Scientist: The target is an ABM domain-containing protein from an unclassified Marinomonas: MSNPVTILAPIKLAQGVTEAELLVASDTFQKEFVDHEACILRRELVKKSDTEYLDIVQFSDEQSVYQIMEKEQNHPVCQAFFALMSFSEEELASPLPIYQSLTTHTA

The starting design is an 81-residue minibinder: QRFKNFDPNDEEDRKEVFKRLKKFIKELVKKGDSENFPEKIKKFLRDLLGDNAKYFFSGRYMYRLGKLYERLKEELKKKKQ

Computed backbone of the complex, before any changes:
């Protein structure tokens, strides 16, 4: 039995990075990394404001989150994606927000 | 200096962990030690937090700690000038 979980990963763009550049890098990240990982069940990149985005990612289980996060650390495509983002002390102080995925509805 | 009662939902607890983590990274910068950076960070966090360390092990977080290392290294160079 799987226990799916969802990660909410905030994104703030680094100085000089455009939304168009984010979307191109997001597409590359999807094609080169995410699509190869069977444990990544769903992903949606959403916009809160001109400076704040959220990457919503659903995984097969919590262990899969940790496995993917290990792979990301040394993956050039993942590093290129992260390089478009700025960070704040709040982000550095934040724990990993893992939510249990109770139910998923699609149209 | 173990953090026995860490609450991931408590802002003060999160800030204290980062304060100690930043101090540890500053020590690595002073030594010029960048080898196995993710593993050194993980060890430090496990020693500090026990099982609660897992909340900090995302790849994007580790990437950003690496950028913090480089920022602190550059600051150290400017102070020596």
């Amino acid at each position: 039995m799987s226990n799916p979980v969802t990660i909410l990963a905030p994104i703030k763009l680094a100085q000089g990075v455009t939304e168009a550049e984010l979307l191109v890098a997001s597409d590359t990240f999807q094609k080169e990394f995410v699509d190869h990982e069977a444990c990544i069940l769903r992903r949606e990149l959403v916009k809160k404001s001109d400076t704040e985005y959220l990457d919503i990612v659903q995984f097969s289980d919590e262990q899969s989150v940790y496995q993917i996060m290990e792979k990301e650390q040394n993956h050039p495509v993942c590093q290129a994606f992260f390089a478009l983002m700025s960070f704040s002390e709040e982000e550095l102080a934040s724990p990993l927000p893992i939510y249990q995925s109770l139910t998923t509805h699609t149209a | 200096q173990r953090f026995k009662n860490f609450d991931p939902n408590d802002e003060e607890d999160r800030k204290e962990v980062f304060k100690r983590l930043k101090k540890f990274i500053k020590e690595l910068v002073k030594k010029g030690d960048s080898e196995n950076f993710p593993e050194k960070i993980k060890k430090f966090l496990r020693d500090l937090l026990g099982d609660n360390a897992k909340y900090f092990f995302s790849g994007r977080y580790m990437y950003r700690l690496g950028k913090l290392y480089e920022r602190l290294k550059e600051e150290l160079k400017k102070k020596k000038q």

Where do they meet?

Colleague: The site includes helical target residues such as Tyr66, Met69, Gln73, Phe82, Glu89 and Leu92, loop residues such as Phe87 and Pro95, and Pro10 on a strand. The binder faces it mainly with its first, third and fourth helices. All structures and outcomes here are computed predictions, untested by experiment.

Scientist: Does valine in place of Tyr63, with leucine in place of Arg64, do anything to binding?

Colleague: Yes, predicted binding strengthens, and this mutant becomes the incumbent. On helix four, Val63 keeps only the target's Phe82 from the tyrosine's contacts. Leu64 gives up a hydrogen bond to the target's Ser86 backbone but lies against Met85, Phe87 and Leu92, a greasy patch that plausibly suits it. The binder's Lys67 also gains a hydrogen bond to the target's Ala83 backbone. Neither swap can take sole credit.

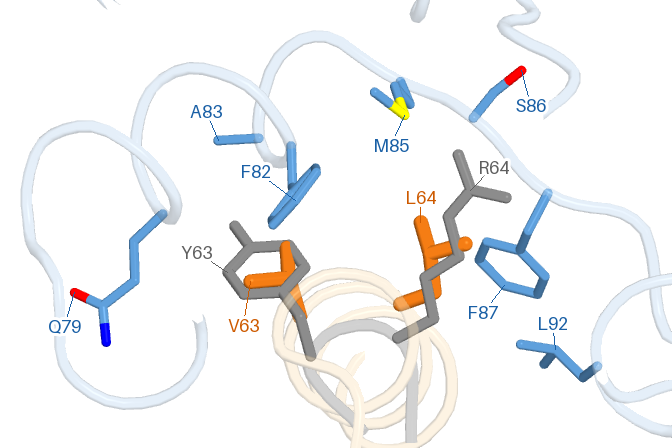
Valine in place of Tyr63 and leucine in place of Arg64 near the target's Phe82, Met85, Phe87 and Leu92, with old side chains gray, new ones orange and target residues blue. The close-ups each come from a single predicted structure, whose polar contacts are dashed; the text follows the consensus of the predictions, so the two can differ.

Scientist: Does binding survive histidine in place of Tyr55 intact?

Colleague: Yes, it is predicted to hold, and the incumbent stays. This helix-three tyrosine touches the target's Tyr66 and Pro95. Histidine loses the proline but adds a hydrogen bond to Tyr66, apparently an even trade.

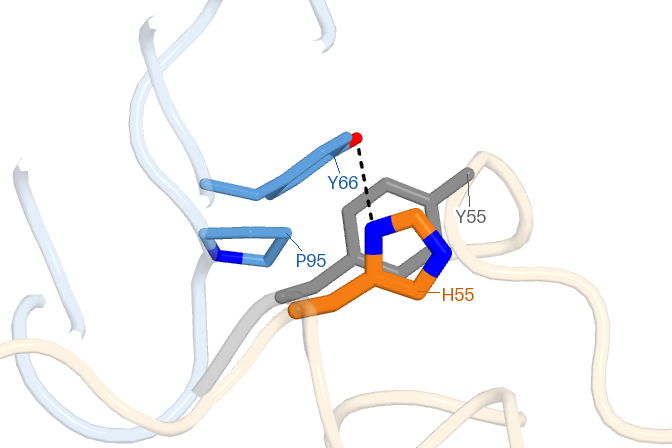
Histidine in place of Tyr55, with the target's Tyr66 and Pro95.

Scientist: Is tyrosine in place of Gly59, with alanine in place of Arg71, expected to increase affinity?

Colleague: No, a decrease is expected. Gly59 only grazes the target, whereas tyrosine presses against its Glu72, Gln73, Gln79 and Phe82. Ala71 still reaches the target's Phe87, but the binder's Arg60 and Leu64 lose the target's Met85. The ring may nudge helix four out of position, though either swap could be responsible.

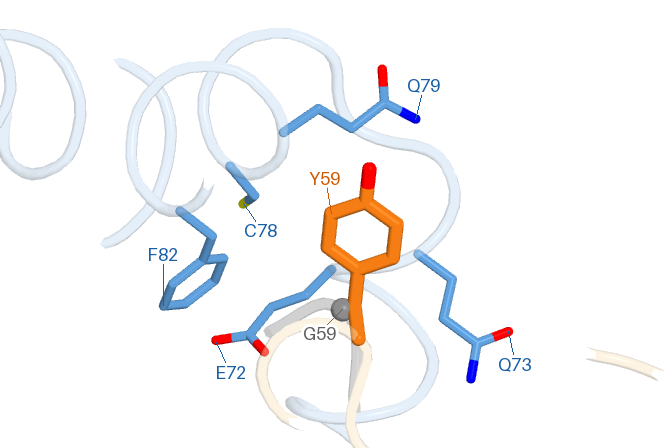
Tyrosine in place of Gly59, with the target's Glu72, Gln73, Gln79 and Phe82.

Scientist: Does leucine in place of Tyr61, with proline in place of Val63, weaken or strengthen binding?

Colleague: It weakens it in the prediction. Tyr61 rests on the target's Leu92 and hydrogen-bonds to its backbone, while Val63 meets the target's Phe82. Neither replacement keeps a lasting contact. Leucine has no hydroxyl to donate, and proline can disrupt a helix, so both are suspects.

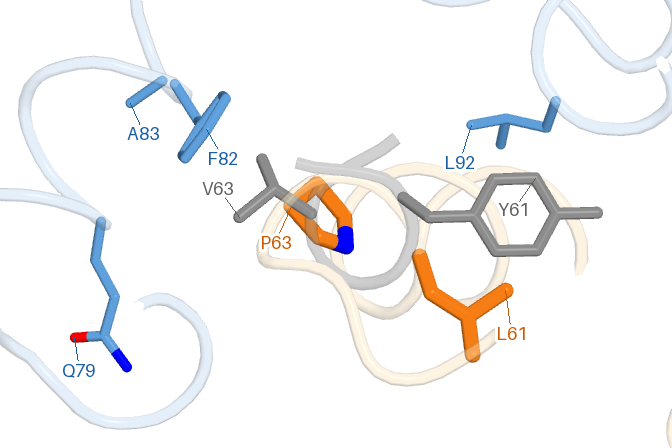
Leucine in place of Tyr61 and proline in place of Val63, with the target's Phe82 and Leu92.

Scientist: Is binding enhanced by glutamine in place of Lys22 and threonine in place of Arg71?

Colleague: No, predicted binding is diminished. Lys22, on helix one, forms a salt bridge with the target's Glu89, which neutral glutamine cannot do. Threonine scarcely reaches the target's Phe87, where the long arginine rests. Either loss might explain it.

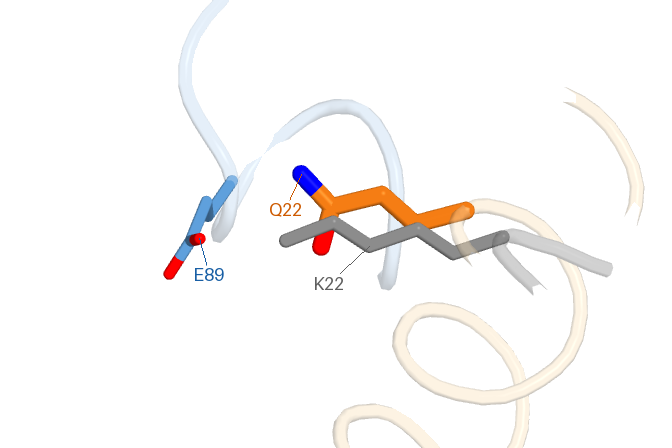
Glutamine in place of Lys22, with the target's Glu89.

Scientist: With glutamine in place of Leu68, is binding tighter or looser than the incumbent's?

Colleague: Looser, by prediction. Leu68, on helix four, sits against the target's Phe87 and Leu92. Glutamine only skims the target's Glu89 and Leu92, and the binder's Arg71 loses Phe87 too. A polar amide seems a poor partner for this hydrophobic patch.

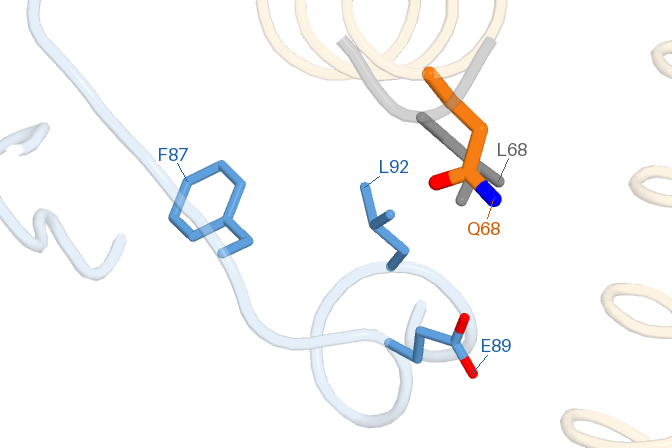
Glutamine in place of Leu68, with the target's Phe87, Glu89 and Leu92.

Scientist: Does lysine in place of Asn9 do anything to binding?

Colleague: Yes, it strengthens predicted binding, and Lys9 joins Val63 and Leu64 in the incumbent. Neither residue at this loop position holds a steady contact in this comparison, so contacts don't explain the gain. Attraction to an acidic target surface is one possibility.

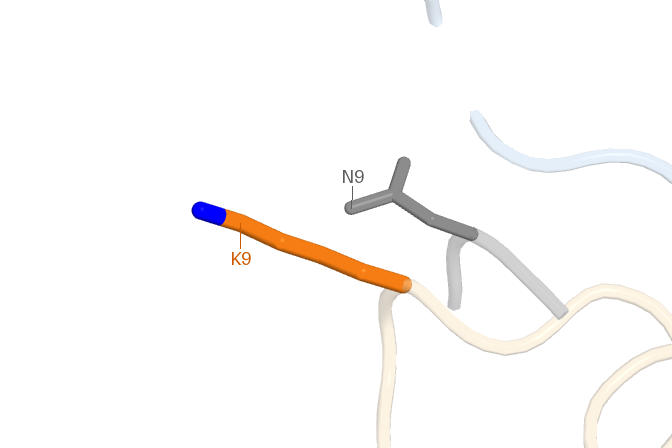
Lysine in place of Asn9, with no target residue close enough to be drawn.

Scientist: Does binding survive histidine in place of Gly59?

Colleague: No, predicted binding weakens greatly. In the incumbent, Gly59 makes a backbone-to-backbone hydrogen bond with the target's Met69. With histidine, no reliable bound arrangement emerges. Together with the earlier tyrosine, this suggests the chains approach too closely here to welcome a ring.

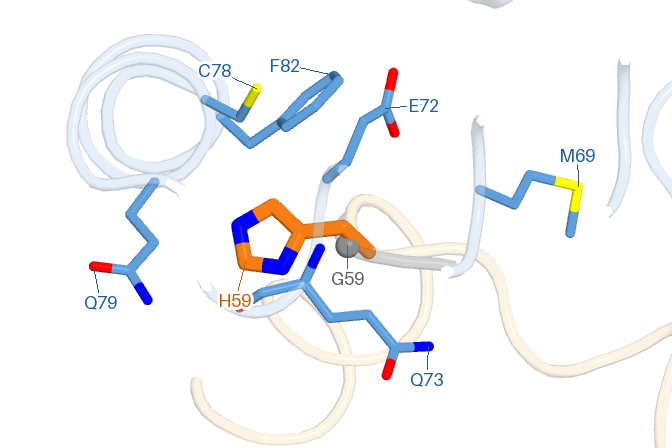
Histidine in place of Gly59, with the target's Met69, Glu72, Gln73 and Phe82.

Scientist: Should we expect higher affinity from phenylalanine in place of Ser58 and asparagine in place of Met62?

Colleague: No, lower affinity is expected. Phenylalanine, in the loop before helix four, touches the target's Met69 as serine does. Asparagine, like methionine, only brushes the target's Gln73. These contacts leave the decline unexplained.

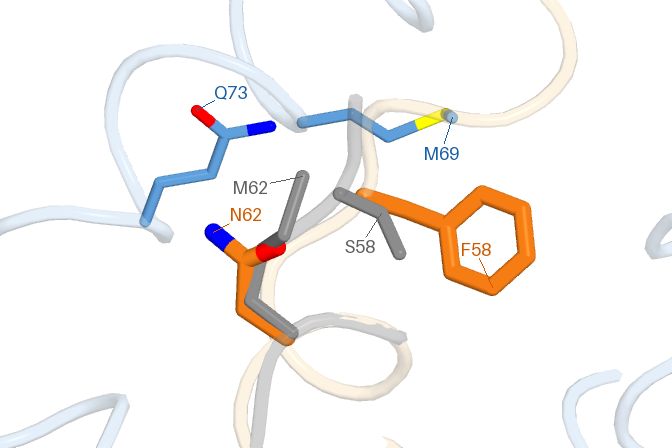
Phenylalanine in place of Ser58 and asparagine in place of Met62, with the target's Met69 and Gln73.

Scientist: Does arginine in place of Lys22, with serine in place of Leu68, weaken or strengthen binding?

Colleague: It weakens predicted binding sharply. Arginine preserves the salt bridge to the target's Glu89, but serine loses the target's Phe87, as do the binder's Lys67 and Arg71. Given the glutamine result at 68, I suspect the small, polar serine, although this pair doesn't isolate it.

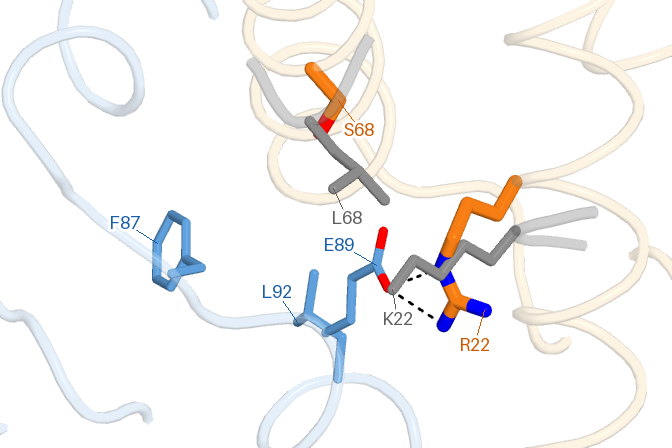
Arginine in place of Lys22 and serine in place of Leu68, with the target's Phe87, Glu89 and Leu92.

Scientist: Is binding enhanced by tryptophan in place of Phe18?

Colleague: No, it is predicted to diminish. Both rings reach from helix one to the target's Glu89, Leu92 and Ala93. The extra bulk finds no new partner and may fit less comfortably, but the contacts show no clear cause.

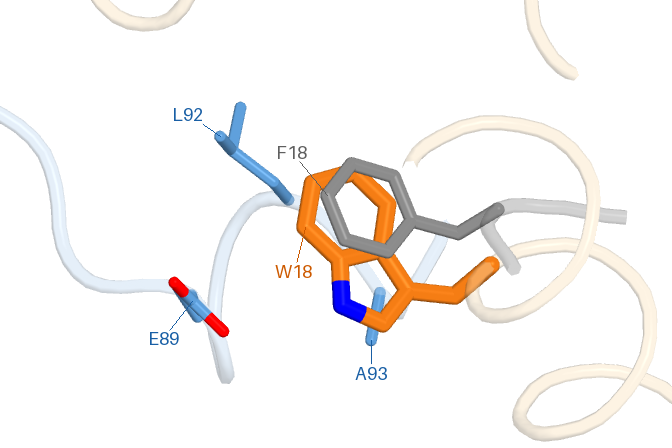
Tryptophan in place of Phe18, with the target's Glu89, Leu92 and Ala93.

Scientist: Does the mutant with phenylalanine in place of Leu68 bind more tightly or more loosely?

Colleague: Neither; it is modelled to bind about as well, so leucine stays. The ring keeps the target's Phe87 and adds Glu89 and Leu92, while the binder's Phe18 and Lys22 no longer lie against Glu89. The gains and losses may cancel.

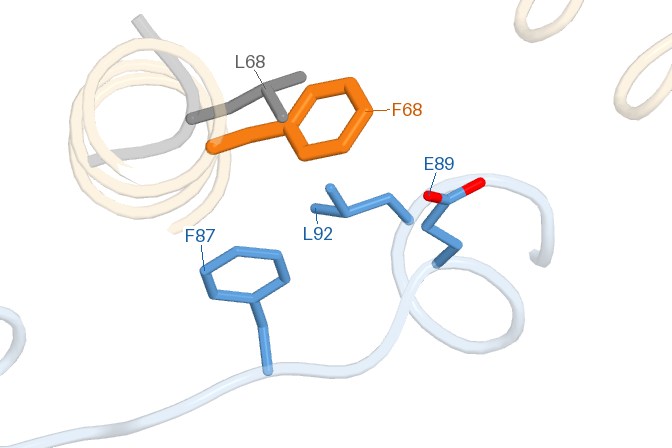
Phenylalanine in place of Leu68, with the target's Phe87, Glu89 and Leu92.

Scientist: Does phenylalanine in place of Val63 affect binding at all?

Colleague: Yes, it weakens computed binding. Valine touches only the target's Phe82, whereas phenylalanine also reaches Gln79 and Ala83, like the original tyrosine. Touching more of the target evidently doesn't ensure a better fit, and a compact side chain may let helix four settle better.

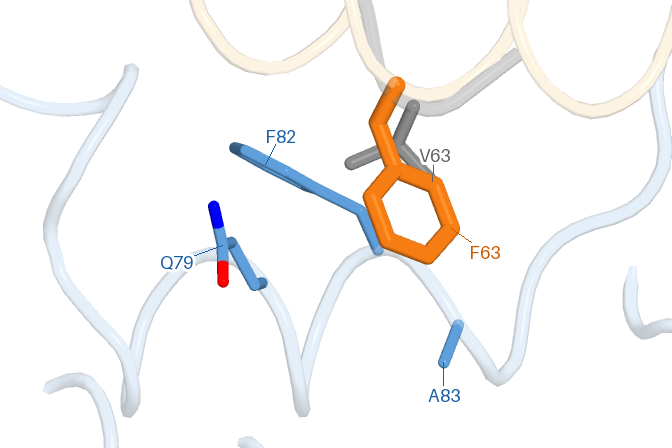
Phenylalanine in place of Val63, with the target's Gln79, Phe82 and Ala83.

Scientist: Does binding survive glutamate in place of Lys42 intact?

Colleague: Yes, intact in the prediction, and the incumbent is unchanged. This helix-two lysine hydrogen-bonds to the target's Gln73, which glutamate hardly reaches. Since even a charge reversal is tolerated, that bond probably contributes little.

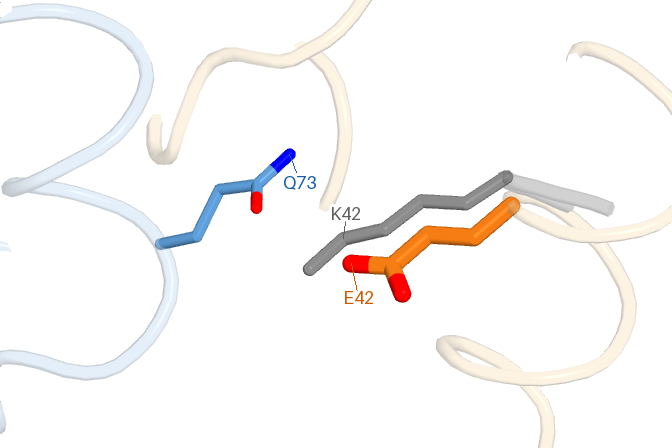
Glutamate in place of Lys42, with the target's Gln73.

Scientist: Is isoleucine in place of Leu68 expected to increase affinity?

Colleague: No, a large decrease is expected. Isoleucine loses the target's Phe87 and only skims Glu89 and Leu92, while the binder's Phe18 loses the target's Ala93. It is as greasy as leucine but branches nearer the backbone, so shape appears to matter. Of the replacements here, only phenylalanine keeps both the Phe87 contact and the predicted binding.

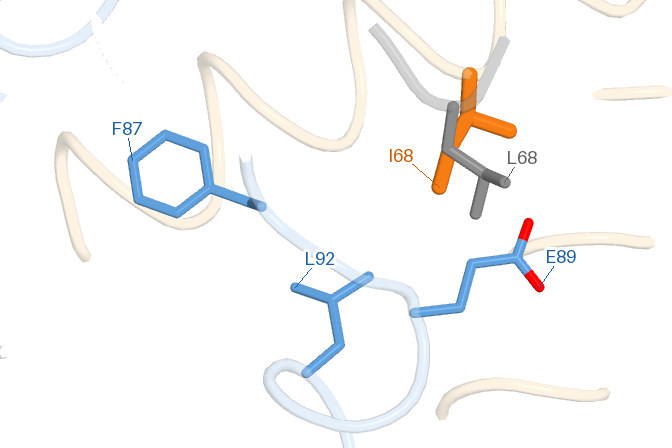
Isoleucine in place of Leu68, with the target's Phe87, Glu89 and Leu92.

Scientist: Does isoleucine in place of Phe18 weaken or strengthen binding?

Colleague: It weakens it greatly, by prediction. Isoleucine keeps the target's Leu92 and Ala93 but loses Glu89. With tryptophan also falling short, this spot seems to suit a flat ring of phenylalanine's size.

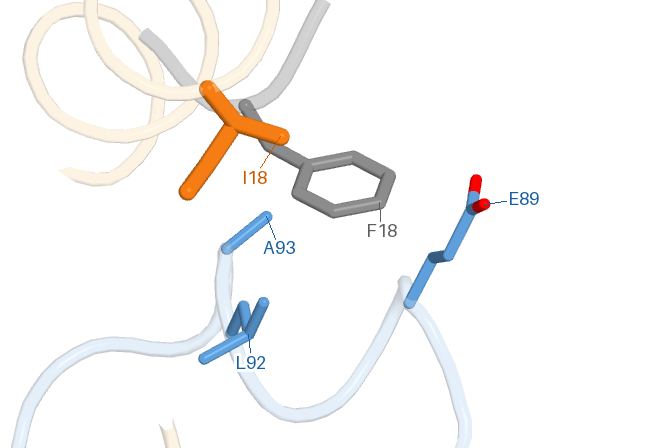
Isoleucine in place of Phe18, with the target's Glu89, Leu92 and Ala93.

Scientist: Is binding enhanced by histidine in place of Arg14?

Colleague: Yes, predicted binding is greatly enhanced, and His14 enters the incumbent. Histidine gives up arginine's hydrogen bond to the target's Ser94 backbone but still lies against Ser94 and Pro95. Next door, the binder's Lys15 gains a backbone-to-backbone hydrogen bond with the target's Ala93. The shorter side chain may let helix one draw closer.

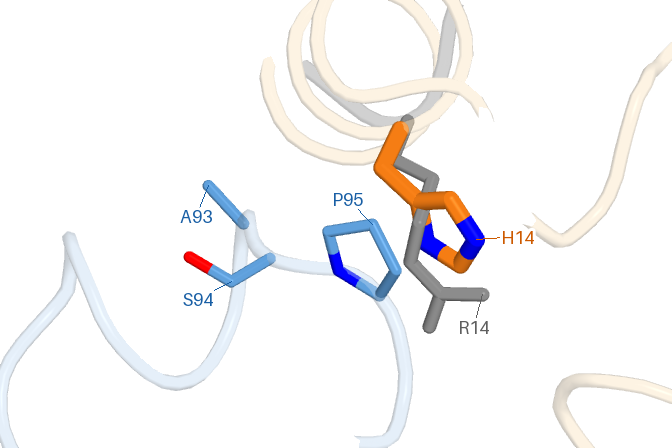
Histidine in place of Arg14, with the target's Ala93, Ser94 and Pro95.

Scientist: With leucine in place of Met62, is binding tighter or looser than the incumbent's?

Colleague: Neither; predicted binding is about the same, so methionine stays. Leucine makes firmer contact with the target's Gln73, and the binder's Phe57 gains a backbone hydrogen bond to it. As with the swap at 42, changing contact with Gln73 seems to matter little.

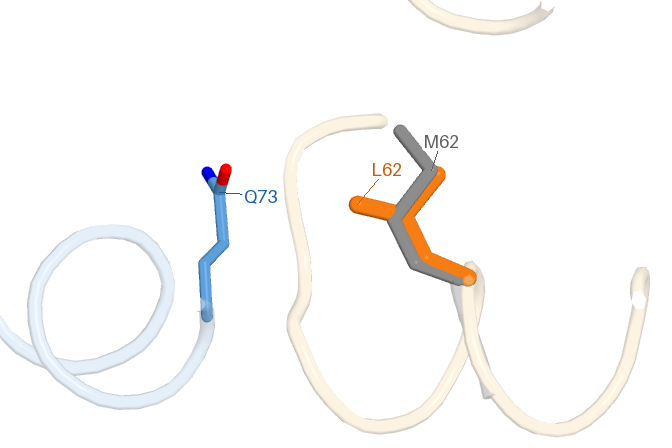
Leucine in place of Met62, with the target's Gln73.

Scientist: Does arginine in place of Tyr61 do anything to binding?

Colleague: Yes, predicted binding weakens drastically, and the mutant has no dependable placement on the target. Tyrosine both covers the target's Leu92 and hydrogen-bonds to its backbone. Arginine can donate hydrogen bonds, but presumably lacks the rigid ring that fits here, as does the earlier leucine.

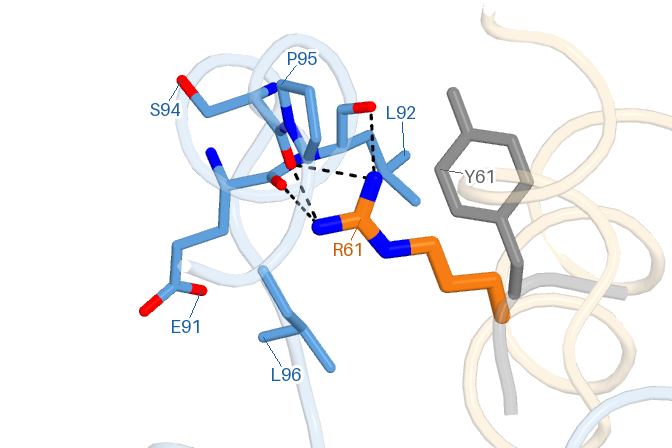
Arginine in place of Tyr61, with the target's Glu91, Leu92 and Pro95.

Scientist: Which design comes out best overall?

Colleague: The one carrying Lys9, His14, Val63 and Leu64: QRFKNFDPKDEEDHKEVFKRLKKFIKELVKKGDSENFPEKIKKFLRDLLGDNAKYFFSGRYMVLLGKLYERLKEELKKKKQ

It is predicted to bind far better than the start, with a confidently modelled interface. In this complex, its Lys9 forms a salt bridge with the target's Glu62, which may explain that swap's benefit.

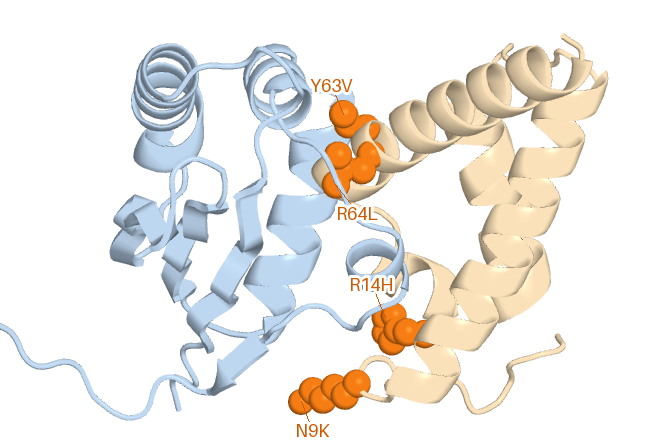
The whole final complex, with the target pale blue, the binder pale orange and side chains that differ from the start as orange spheres.

Scientist: So what does this target want from a binder?

Colleague: The predictions favor a well-fitted hydrophobic surface against the target's Phe82, Met85, Phe87 and Leu92. On helix four, that means compact valine at 63, accompanied by leucine at 64, and leucine or phenylalanine at 68. They also favor tyrosine at 61, bonded to the target's Leu92 backbone, and glycine at 59, close to the target's Met69.

On helix one, they favor histidine at 14 beside the target's Pro95, and phenylalanine at 18 over the target's Leu92 and Ala93. Lysine at 9 helps, and lysine at 22 may be worth keeping opposite the target's Glu89, though it is never swapped alone. Binder positions 42, 55 and 62 each tolerate an alternative.

They argue against rings at 59 and 63, polar residues or isoleucine at 68, and replacing Phe18 or Tyr61. Matching the target's shape appears to count for more than adding contacts.